# Editing a minibinder against a Rhizobacter lipoprotein

The target was a lipoprotein, or possibly one domain of it, from an unclassified Rhizobacter.

Target sequence: MLPMKAAHALAVLTALLASACSPFEDRVSATIGAAARAEHAQEIRIASITDFKWDTMLVFDAYAPRAYVCQALAVPAGDCASVVPFESVDDGIMSLAFVSDGKVVRYVRHGRRNGDFAPSPKGQAIPASKAVFKVVLSDPEPDGRRRVRLVLSEA

Starting binder sequence: MAMSFKEAVLAFAELAYNFGSPEFIIDIDYYLPKLKKIYDKYGPEEFEKWFEKAEKDPEFAKELLEFLLKAIKEQ

Co-folded model of the target and the binder:
Amino acid sequence: MLPMKAAHALAVLTALLASACSPFEDRVSATIGAAARAEHAQEIRIASITDFKWDTMLVFDAYAPRAYVCQALAVPAGDCASVVPFESVDDGIMSLAFVSDGKVVRYVRHGRRNGDFAPSPKGQAIPASKAVFKVVLSDPEPDGRRRVRLVLSEA
Amino acid sequence: MAMSFKEAVLAFAELAYNFGSPEFIIDIDYYLPKLKKIYDKYGPEEFEKWFEKAEKDPEFAKELLEFLLKAIKEQ
């Protein structure tokens, strides 16, 4: 068990069940995927599986321009490139933003393989108390894997 | 240099955002297949030339957006 990832002291020792993870895979995204694939998983409360403080999350589809994302996050144009360091040009890659006290604390490259947020929240702000998603699994594929859809559980 | 379709989708999204048309971001599923047909018709080199010019010339950028939106609508 690698502690990890966490901003804590484990940054150095991290990852390593996880080197099971690609060195390019975001660990927050991998955590969501692991939670969604856990035996008998029916629901994920995102705040319960992340190990950093945040109060709001946003989910952006592929092809969301950096300037659009920064406007949605209230990030000044001068800070935008550092706060939003990539733009997805891959249908299979979403972007997750985690906000704490008005500041973006994580911007996550999230492959739909790790839980497809569908229907897309389309960049709407989701308070941590409402960031709860039903896990919907496909039938098993020939390799035994199931595709995972994450459906927002709000009323 | 030729612009890929995925690059063209992002460039189109940026163009529409810059001119206050955020609805494409909300309805990307509508725009993607229609933009693909236009991209296939004109080709990657023409798209590259259009978007390079649009970066330098705001009047052309607006005209390009209107042209692409009209072409999408006419499908």
């Amino acid at each position: 068990m690698l502690p990890m990832k966490a901003a804590h002291a484990l940054a150095v020792l991290t990852a390593l069940l996880a080197s099971a993870c690609s060195p390019f895979e975001d660990r927050v995204s991998a955590t969501i995927g692991a939670a969604a694939r856990a035996e008998h998983a029916q629901e994920i409360r995102i705040a319960s599986i992340t190990d950093f403080k945040w109060d709001t999350m946003l989910v952006f589809d592929a092809y969301a321009p950096r300037a659009y994302v920064c406007q949605a996050l209230a990030v000044p144009a001068g800070d935008c490139a550092s706060v939003v360091p990539f733009e997805s040009v891959d249908d299979g890659i979403m972007s997750l933003a985690f906000v704490s006290d008005g500041k973006v604390v994580r911007y996550v490259r999230h492959g739909r393989r790790n839980g497809d947020f569908a229907p897309s929240p389309k960049g709407q702000a989701i308070p941590a108390s409402k960031a709860v998603f039903k896990v919907v699994l496909s039938d098993p594929e020939p390799d035994g894997r199931r595709r995972v859809r994450l459906v927002l559980s709000e009323a | 240099m030729a612009m890929s379709f995925k690059e063209a989708v992002l460039a189109f999204a940026e163009l529409a955002y810059n001119f206050g048309s955020p609805e494409f971001i909300i309805d990307i599923d509508y725009y993607l297949p229609k933009l693909k047909k236009i991209y296939d018709k004109y080709g990657p080199e023409e798209f590259e030339k259009w978007f390079e010019k649009a970066e330098k010339d705001p009047e052309f950028a607006k005209e390009l957006l209107e042209f692409l939106l009209k072409a999408i609508k006419e499908q």

All structures and effects described here were predicted by computation, and none was measured by experiment.

## Step 1: p.Ala13Glu, p.Tyr17Leu and p.Ile26Met

The variant carrying p.Ala13Glu, p.Tyr17Leu and p.Ile26Met was predicted to engage the target far less strongly than the parent sequence, here the starting binder. In the binder's first helix, Ala13 had rested against target Pro65, while Tyr17 lay against target Ala67, Tyr68 and Gln71 and hydrogen-bonded to Gln71. In the second helix, Ile26 had hydrogen-bonded through its backbone to target Lys122. The variant could not be placed reliably, so its contacts were unknown. Crowding by glutamate or loss of the tyrosine may have contributed.

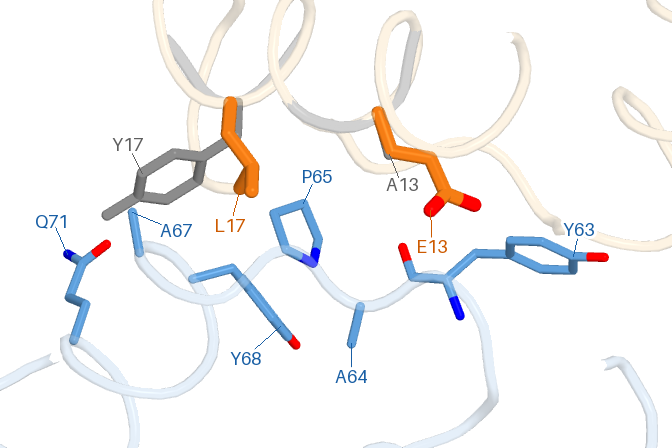
Edits p.Tyr17Leu and p.Ala13Glu overlaid on the parent pose near target Pro65, Ala67, Tyr68 and Gln71, with old side chains gray, new ones orange and target residues blue. Dashes in these pictures mark polar contacts in a single prediction; the text counts only contacts that most of the models share.

## Step 2: p.Phe24Thr

In simulations, the p.Phe24Thr variant was predicted to bind less favorably than the parent sequence. Binder Phe24, in the second helix, had made no persistent target contact, and the variant's position was uncertain. Contacts did not explain the loss, though the aromatic ring may have supported the binder's own fold.

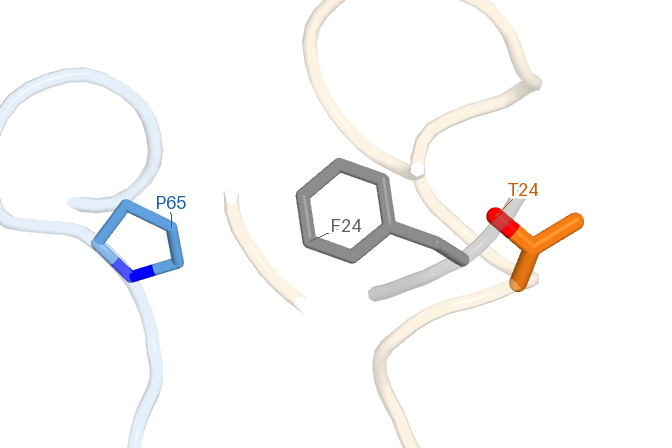
The p.Phe24Thr edit with target Pro65.

## Step 3: p.Glu14Leu, p.Lys36Glu and p.Glu46Lys

Combining p.Glu14Leu, p.Lys36Glu and p.Glu46Lys gave a binder predicted to be much looser than the parent sequence. Of the three binder residues, only Glu14 in the first helix had consistently touched the target, at Pro65. The two charge reversals lay in the second and third helices. No dependable pose emerged, and the three effects could not be separated here.

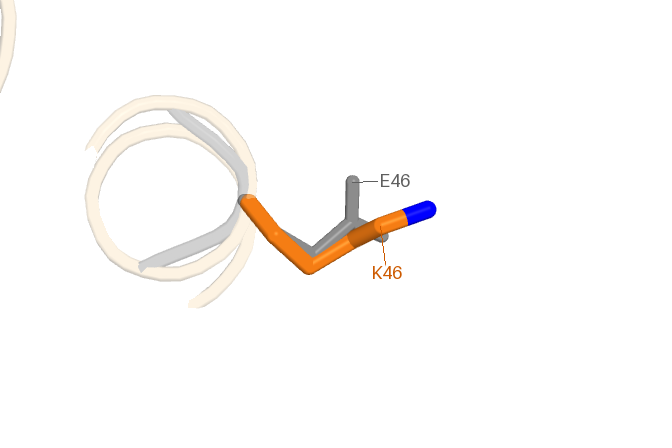
The p.Glu46Lys edit overlaid on the parent pose, with no target residue close enough to draw.

## Step 4: p.Glu14Leu

With only p.Glu14Leu in place, the modelled binder fell far short of the parent sequence. Binder Glu14 had lain against target Pro65 and near the like charge of target Glu87. Leucine might have relieved that repulsion, yet the complex became poorly defined. This edit alone could therefore account for the loss in step 3.

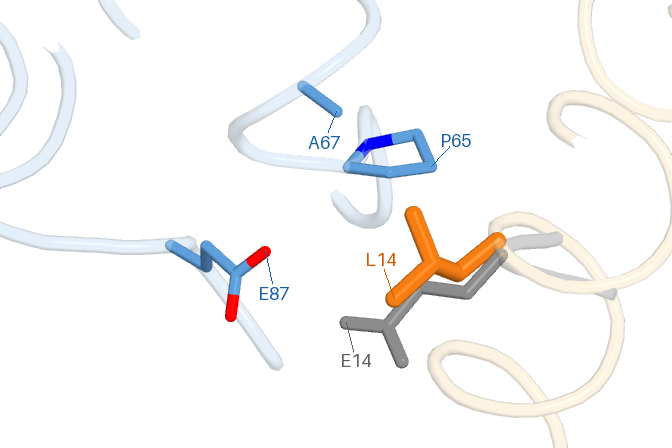
The p.Glu14Leu edit overlaid on the parent pose beside target Pro65, Ala67 and Glu87.

## Step 5: p.Lys6Arg, p.Ile25Asn and p.Ile26Asp

The p.Lys6Arg, p.Ile25Asn and p.Ile26Asp variant was predicted to engage the target less strongly than the parent sequence. Binder Lys6, in the first helix, had touched target Val89. In the second, Ile25 had nestled against target Pro65 and Tyr68, next to Ile26 and its backbone bond. The variant's placement was unresolved. Polar asparagine plausibly suited those rings poorly, but it was not tested alone.

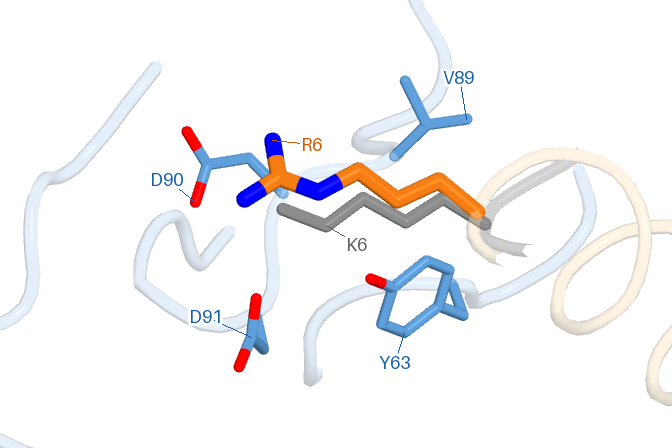
The p.Lys6Arg edit with target Tyr63, Val89, Asp90 and Asp91.

## Step 6: p.Leu10Tyr

The computed binding of the p.Leu10Tyr variant was less favorable than that of the parent sequence. From the binder's first helix, Leu10 had fitted among the target loop residues Tyr63, Pro65, Glu87 and Val89. Tyrosine yielded no trustworthy pose, perhaps because its long, rigid side chain matched that largely nonpolar space less well.

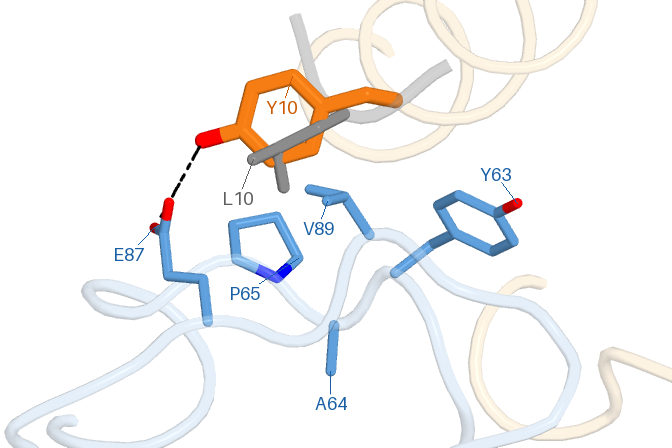
The p.Leu10Tyr edit among target Tyr63, Pro65, Glu87 and Val89.

## Step 7: p.Ile25Leu

The p.Ile25Leu binder was predicted to be looser than the parent sequence. Leucine kept the size and hydrophobicity of binder Ile25 but branched one carbon farther out. The resulting complex was uncertain, suggesting that isoleucine's particular shape mattered against target Pro65 and Tyr68.

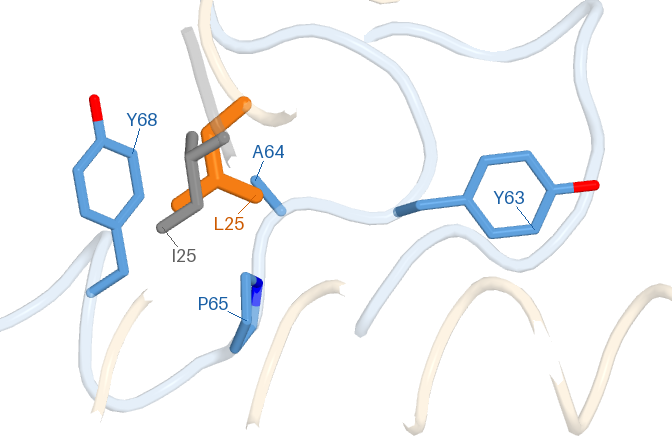
The p.Ile25Leu edit with target Tyr63, Ala64, Pro65 and Tyr68.

## Step 8: p.Ile25Glu

With p.Ile25Glu in place, the binder was computed to underperform the parent sequence, and again it could not be positioned with confidence. Burying a carboxylate against target Pro65 and Tyr68 would cost hydration. Since leucine had also lost ground, the site probably required the right shape as well as nonpolar character.

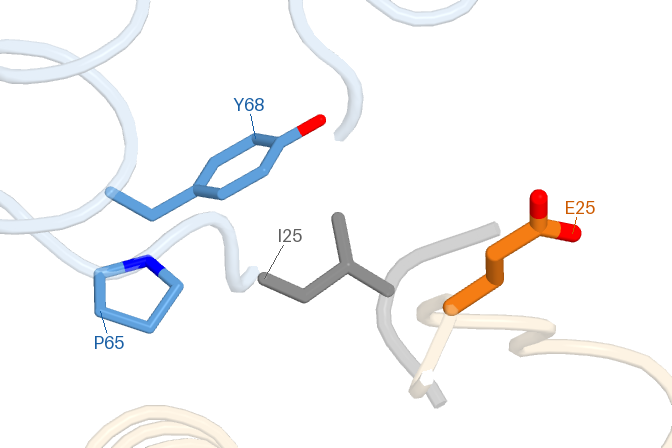
The p.Ile25Glu edit overlaid on the parent pose beside target Pro65 and Tyr68.

## Step 9: p.Val9Phe, p.Tyr17Lys and p.Ile26Lys

The p.Val9Phe, p.Tyr17Lys and p.Ile26Lys variant was predicted to engage the target far less strongly than the parent sequence. Binder Val9, in the first helix, had leaned on target Tyr63. The edits enlarged that residue, removed the ring at 17 and put a positive charge at 26, near target Lys122. Any of these could have hurt, and no clear pose was available to distinguish them.

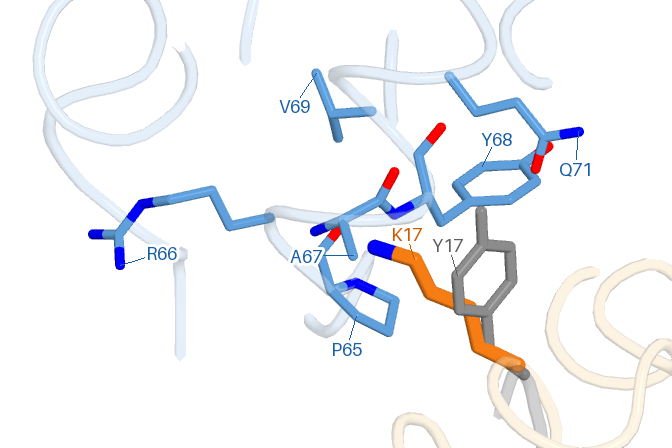
The p.Tyr17Lys edit overlaid on the parent pose near target Ala67, Tyr68 and Gln71.

## Step 10: p.Ala16Leu

In simulations, the p.Ala16Leu variant was computed to bind less favorably than the parent sequence. Binder Ala16, in the first helix, had no lasting target contact, and the variant's placement was doubtful. The interface offered no explanation, although leucine might have crowded the binder's own helices.

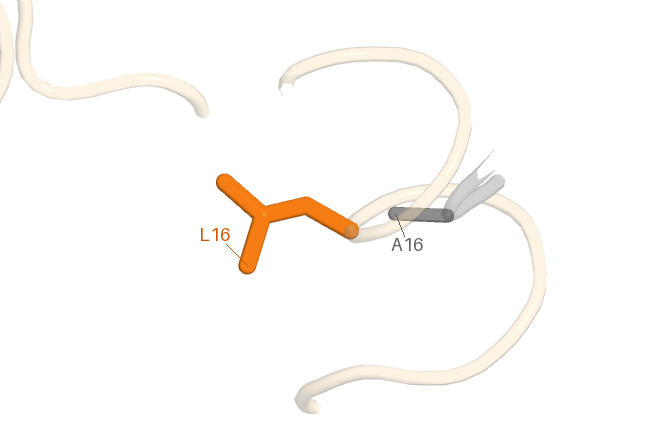
The p.Ala16Leu edit, with no target residue within drawing range.

## Step 11: p.Glu14Asp

The p.Glu14Asp binder was predicted to be much looser than the parent sequence, and its pose was unreliable. Aspartate kept the charge but was one methylene shorter. Because both leucine and aspartate fared badly, binder Glu14 probably supplied a useful combination of reach along target Pro65 and a polar tip, despite the nearby target Glu87.

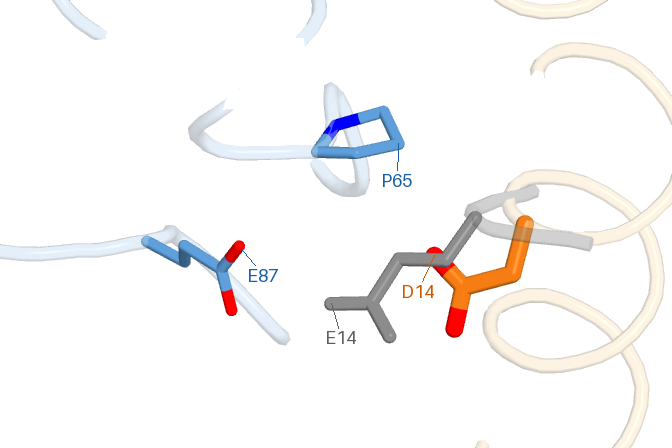
The p.Glu14Asp edit with target Pro65 and Glu87.

## Step 12: p.Leu32Val

With p.Leu32Val in place, the modelled binder underperformed the parent sequence. Binder Leu32, in the second helix, had only grazed target Tyr63 and Asp91, and valine left the complex ill defined. Such faint contacts explained little, but beta-branched residues like valine tend to suit helices less well than leucine.

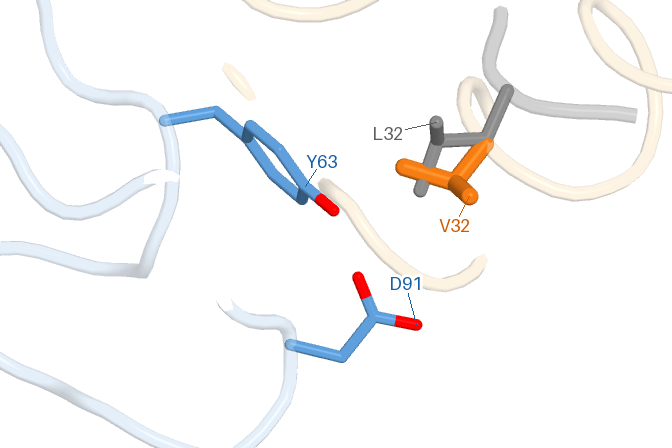
The p.Leu32Val edit with target Tyr63 and Asp91.

## Step 13: p.Ile26Asp

The p.Ile26Asp variant was predicted to engage the target about as strongly as the parent sequence, and it was not carried forward. Binder Asp26 kept the hydrogen bond to target Lys122, as might be expected for a bond made by the backbone. This tolerance suggested that the loss in step 5 involved the other edits.

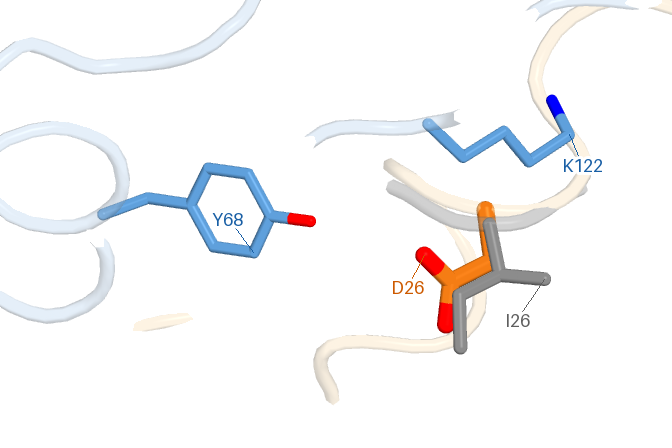
The p.Ile26Asp edit with target Tyr68 and Lys122.

## Step 14: p.Tyr17Asp

In simulations, the p.Tyr17Asp variant was predicted to bind far less favorably than the parent sequence. No credible pose was found. Short, charged aspartate presumably could not replace binder Tyr17 across the target helix at Ala67, Tyr68 and Gln71. This single edit strengthened the suspicion that removing the tyrosine had also hurt in steps 1 and 9.

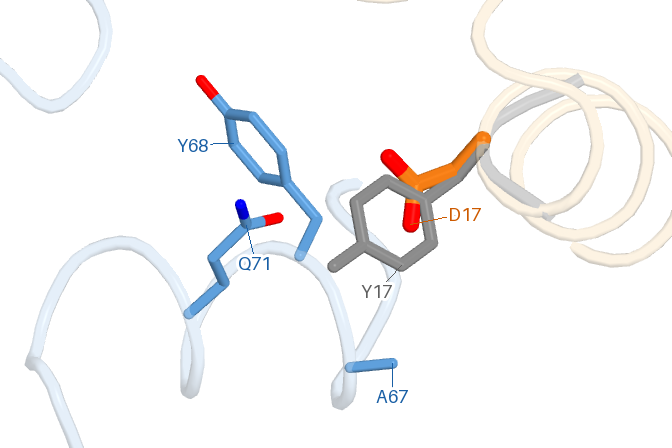
The p.Tyr17Asp edit overlaid on the parent pose beside target Ala67, Tyr68 and Gln71.

## Step 15: p.Val9Ile, p.Leu10Arg and p.Ile28Pro

Together, p.Val9Ile, p.Leu10Arg and p.Ile28Pro gave a binder predicted to be much looser than the parent sequence. Binder Val9 and Leu10 had both contacted target Tyr63, while Ile28 had just brushed target Lys122. The variant's contacts could not be established. Arginine in a largely nonpolar site and proline within the second helix were both plausible causes.

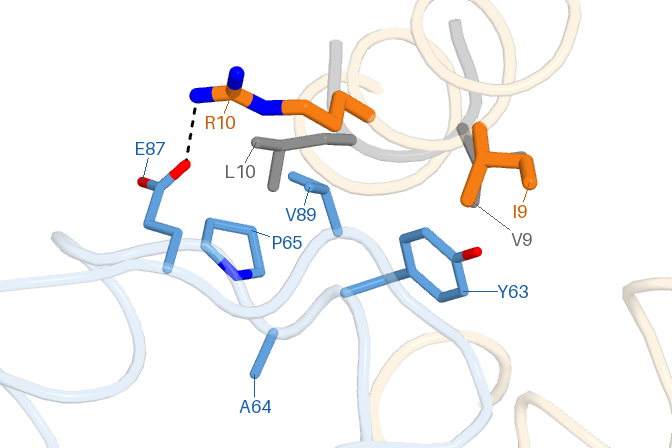
The p.Leu10Arg and p.Val9Ile edits with target Tyr63, Pro65, Glu87 and Val89.

## Step 16: p.Pro22Tyr

With p.Pro22Tyr in place, the binder was predicted to outbind the parent sequence by a wide margin, and it became the new parent. Binder Pro22, at the start of the second helix, had made no sustained target contact. Tyr22 lay against target Tyr68 and hydrogen-bonded to Gln71, apparently suiting a helix that offered both an aromatic ring and a polar amide. Binder Asp27 also gained a salt bridge to target Lys122, while the Lys6 contact with target Val89 and the Ile26 backbone bond were lost.

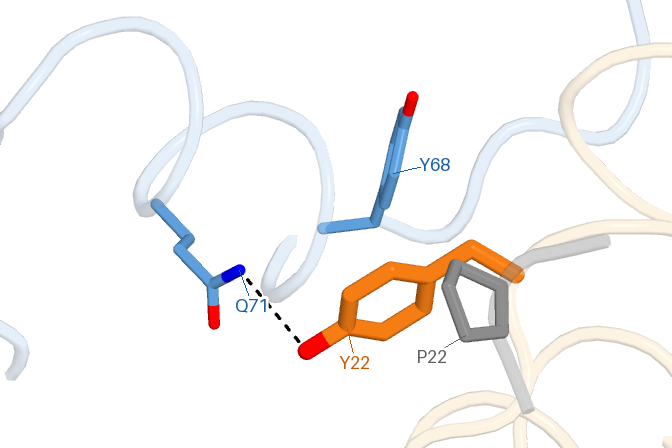
The p.Pro22Tyr edit with target Tyr68 and Gln71.

## Step 17: p.Leu32Ile

The p.Leu32Ile variant was predicted to engage the target far less strongly than the parent sequence. In this parent, binder Leu32 sat against target Tyr63, whereas the isoleucine variant had no well-defined position. As with valine, beta-branching may have been unfavorable in this setting.

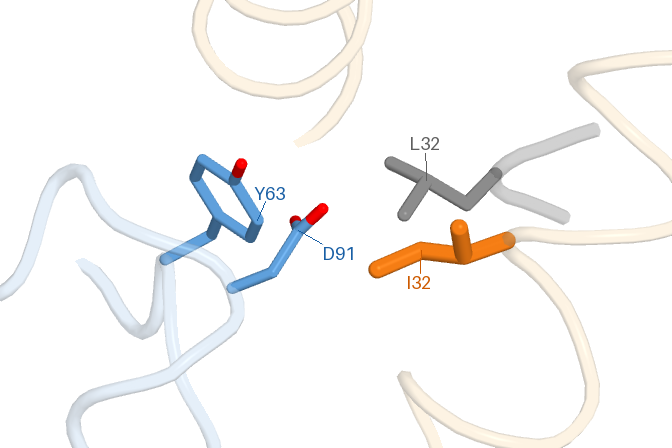
The p.Leu32Ile edit with target Tyr63 and Asp91.

## Step 18: p.Asn18Gly, p.Ser21Ala and p.Leu32Ile

In simulations, the p.Asn18Gly, p.Ser21Ala and p.Leu32Ile variant was predicted to bind more favorably than the parent sequence, and all three edits were kept. Binder Ile32 now lay against target Tyr63, while binder Lys6 lost a contact with that ring. Binder positions 18, in the first helix, and 21, in the following loop, had no regular target contact before or after. Contacts did not explain the gain, but one or both of those edits may have adjusted the turn between the helices so that isoleucine fitted.

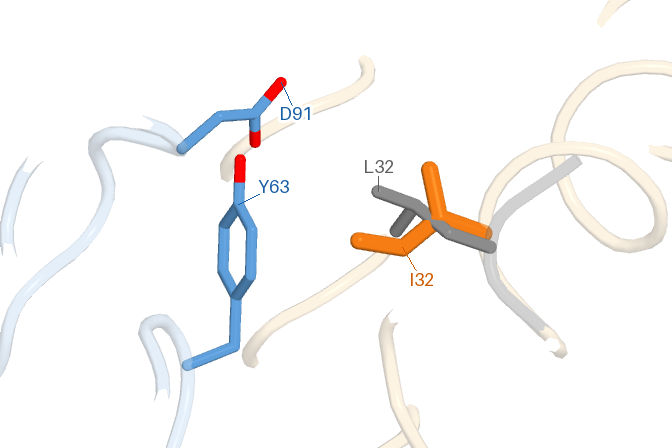
The p.Leu32Ile edit of this variant with target Tyr63 and Asp91.

## Step 19: p.Phe24Tyr

The p.Phe24Tyr binder was predicted to be tighter than the parent sequence, and the edit was kept. Neither residue at binder position 24 touched the target consistently, but binder Asp29 gained a salt bridge to target Lys122. Unlike threonine in step 2, tyrosine preserved the ring, and its hydroxyl may have helped indirectly by shifting the second helix.

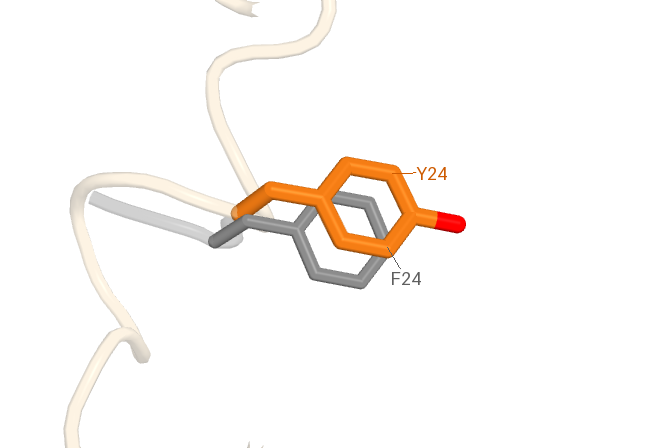
The p.Phe24Tyr edit, with no target residue near enough to show.

## What the predictions favored

The best design carried p.Asn18Gly, p.Ser21Ala, p.Pro22Tyr, p.Phe24Tyr and p.Leu32Ile. It was predicted to bind far better than the starting binder, with a confidently modelled interface.

Final binder sequence: MAMSFKEAVLAFAELAYGFGAYEYIIDIDYYIPKLKKIYDKYGPEEFEKWFEKAEKDPEFAKELLEFLLKAIKEQ

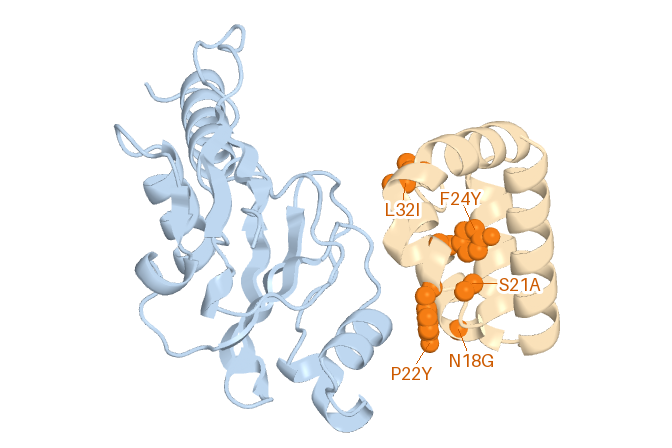
The whole final complex, with the target pale blue, the binder pale orange and side chains that differ from the start as orange spheres.

The predictions favored tyrosines at binder positions 17 and 22, each lying against target Tyr68 and hydrogen-bonding to Gln71. Around target Tyr63 and Pro65, they favored closely fitting nonpolar binder residues, namely Val9, Leu10, Ala13, Ile25 and Ile32, together with full-length Glu14. Target Lys122 paired with the binder's acidic Asp27 and Asp29, and with the backbone of position 26, where the side chain seemed less critical.

The predictions argued against replacing binder Tyr17, Glu14 or Ile25, even conservatively at the latter two, and against enlarging Leu10 or Ala16. They favored keeping an aromatic ring at position 24, and supported isoleucine at 32 only in the company of Gly18 and Ala21.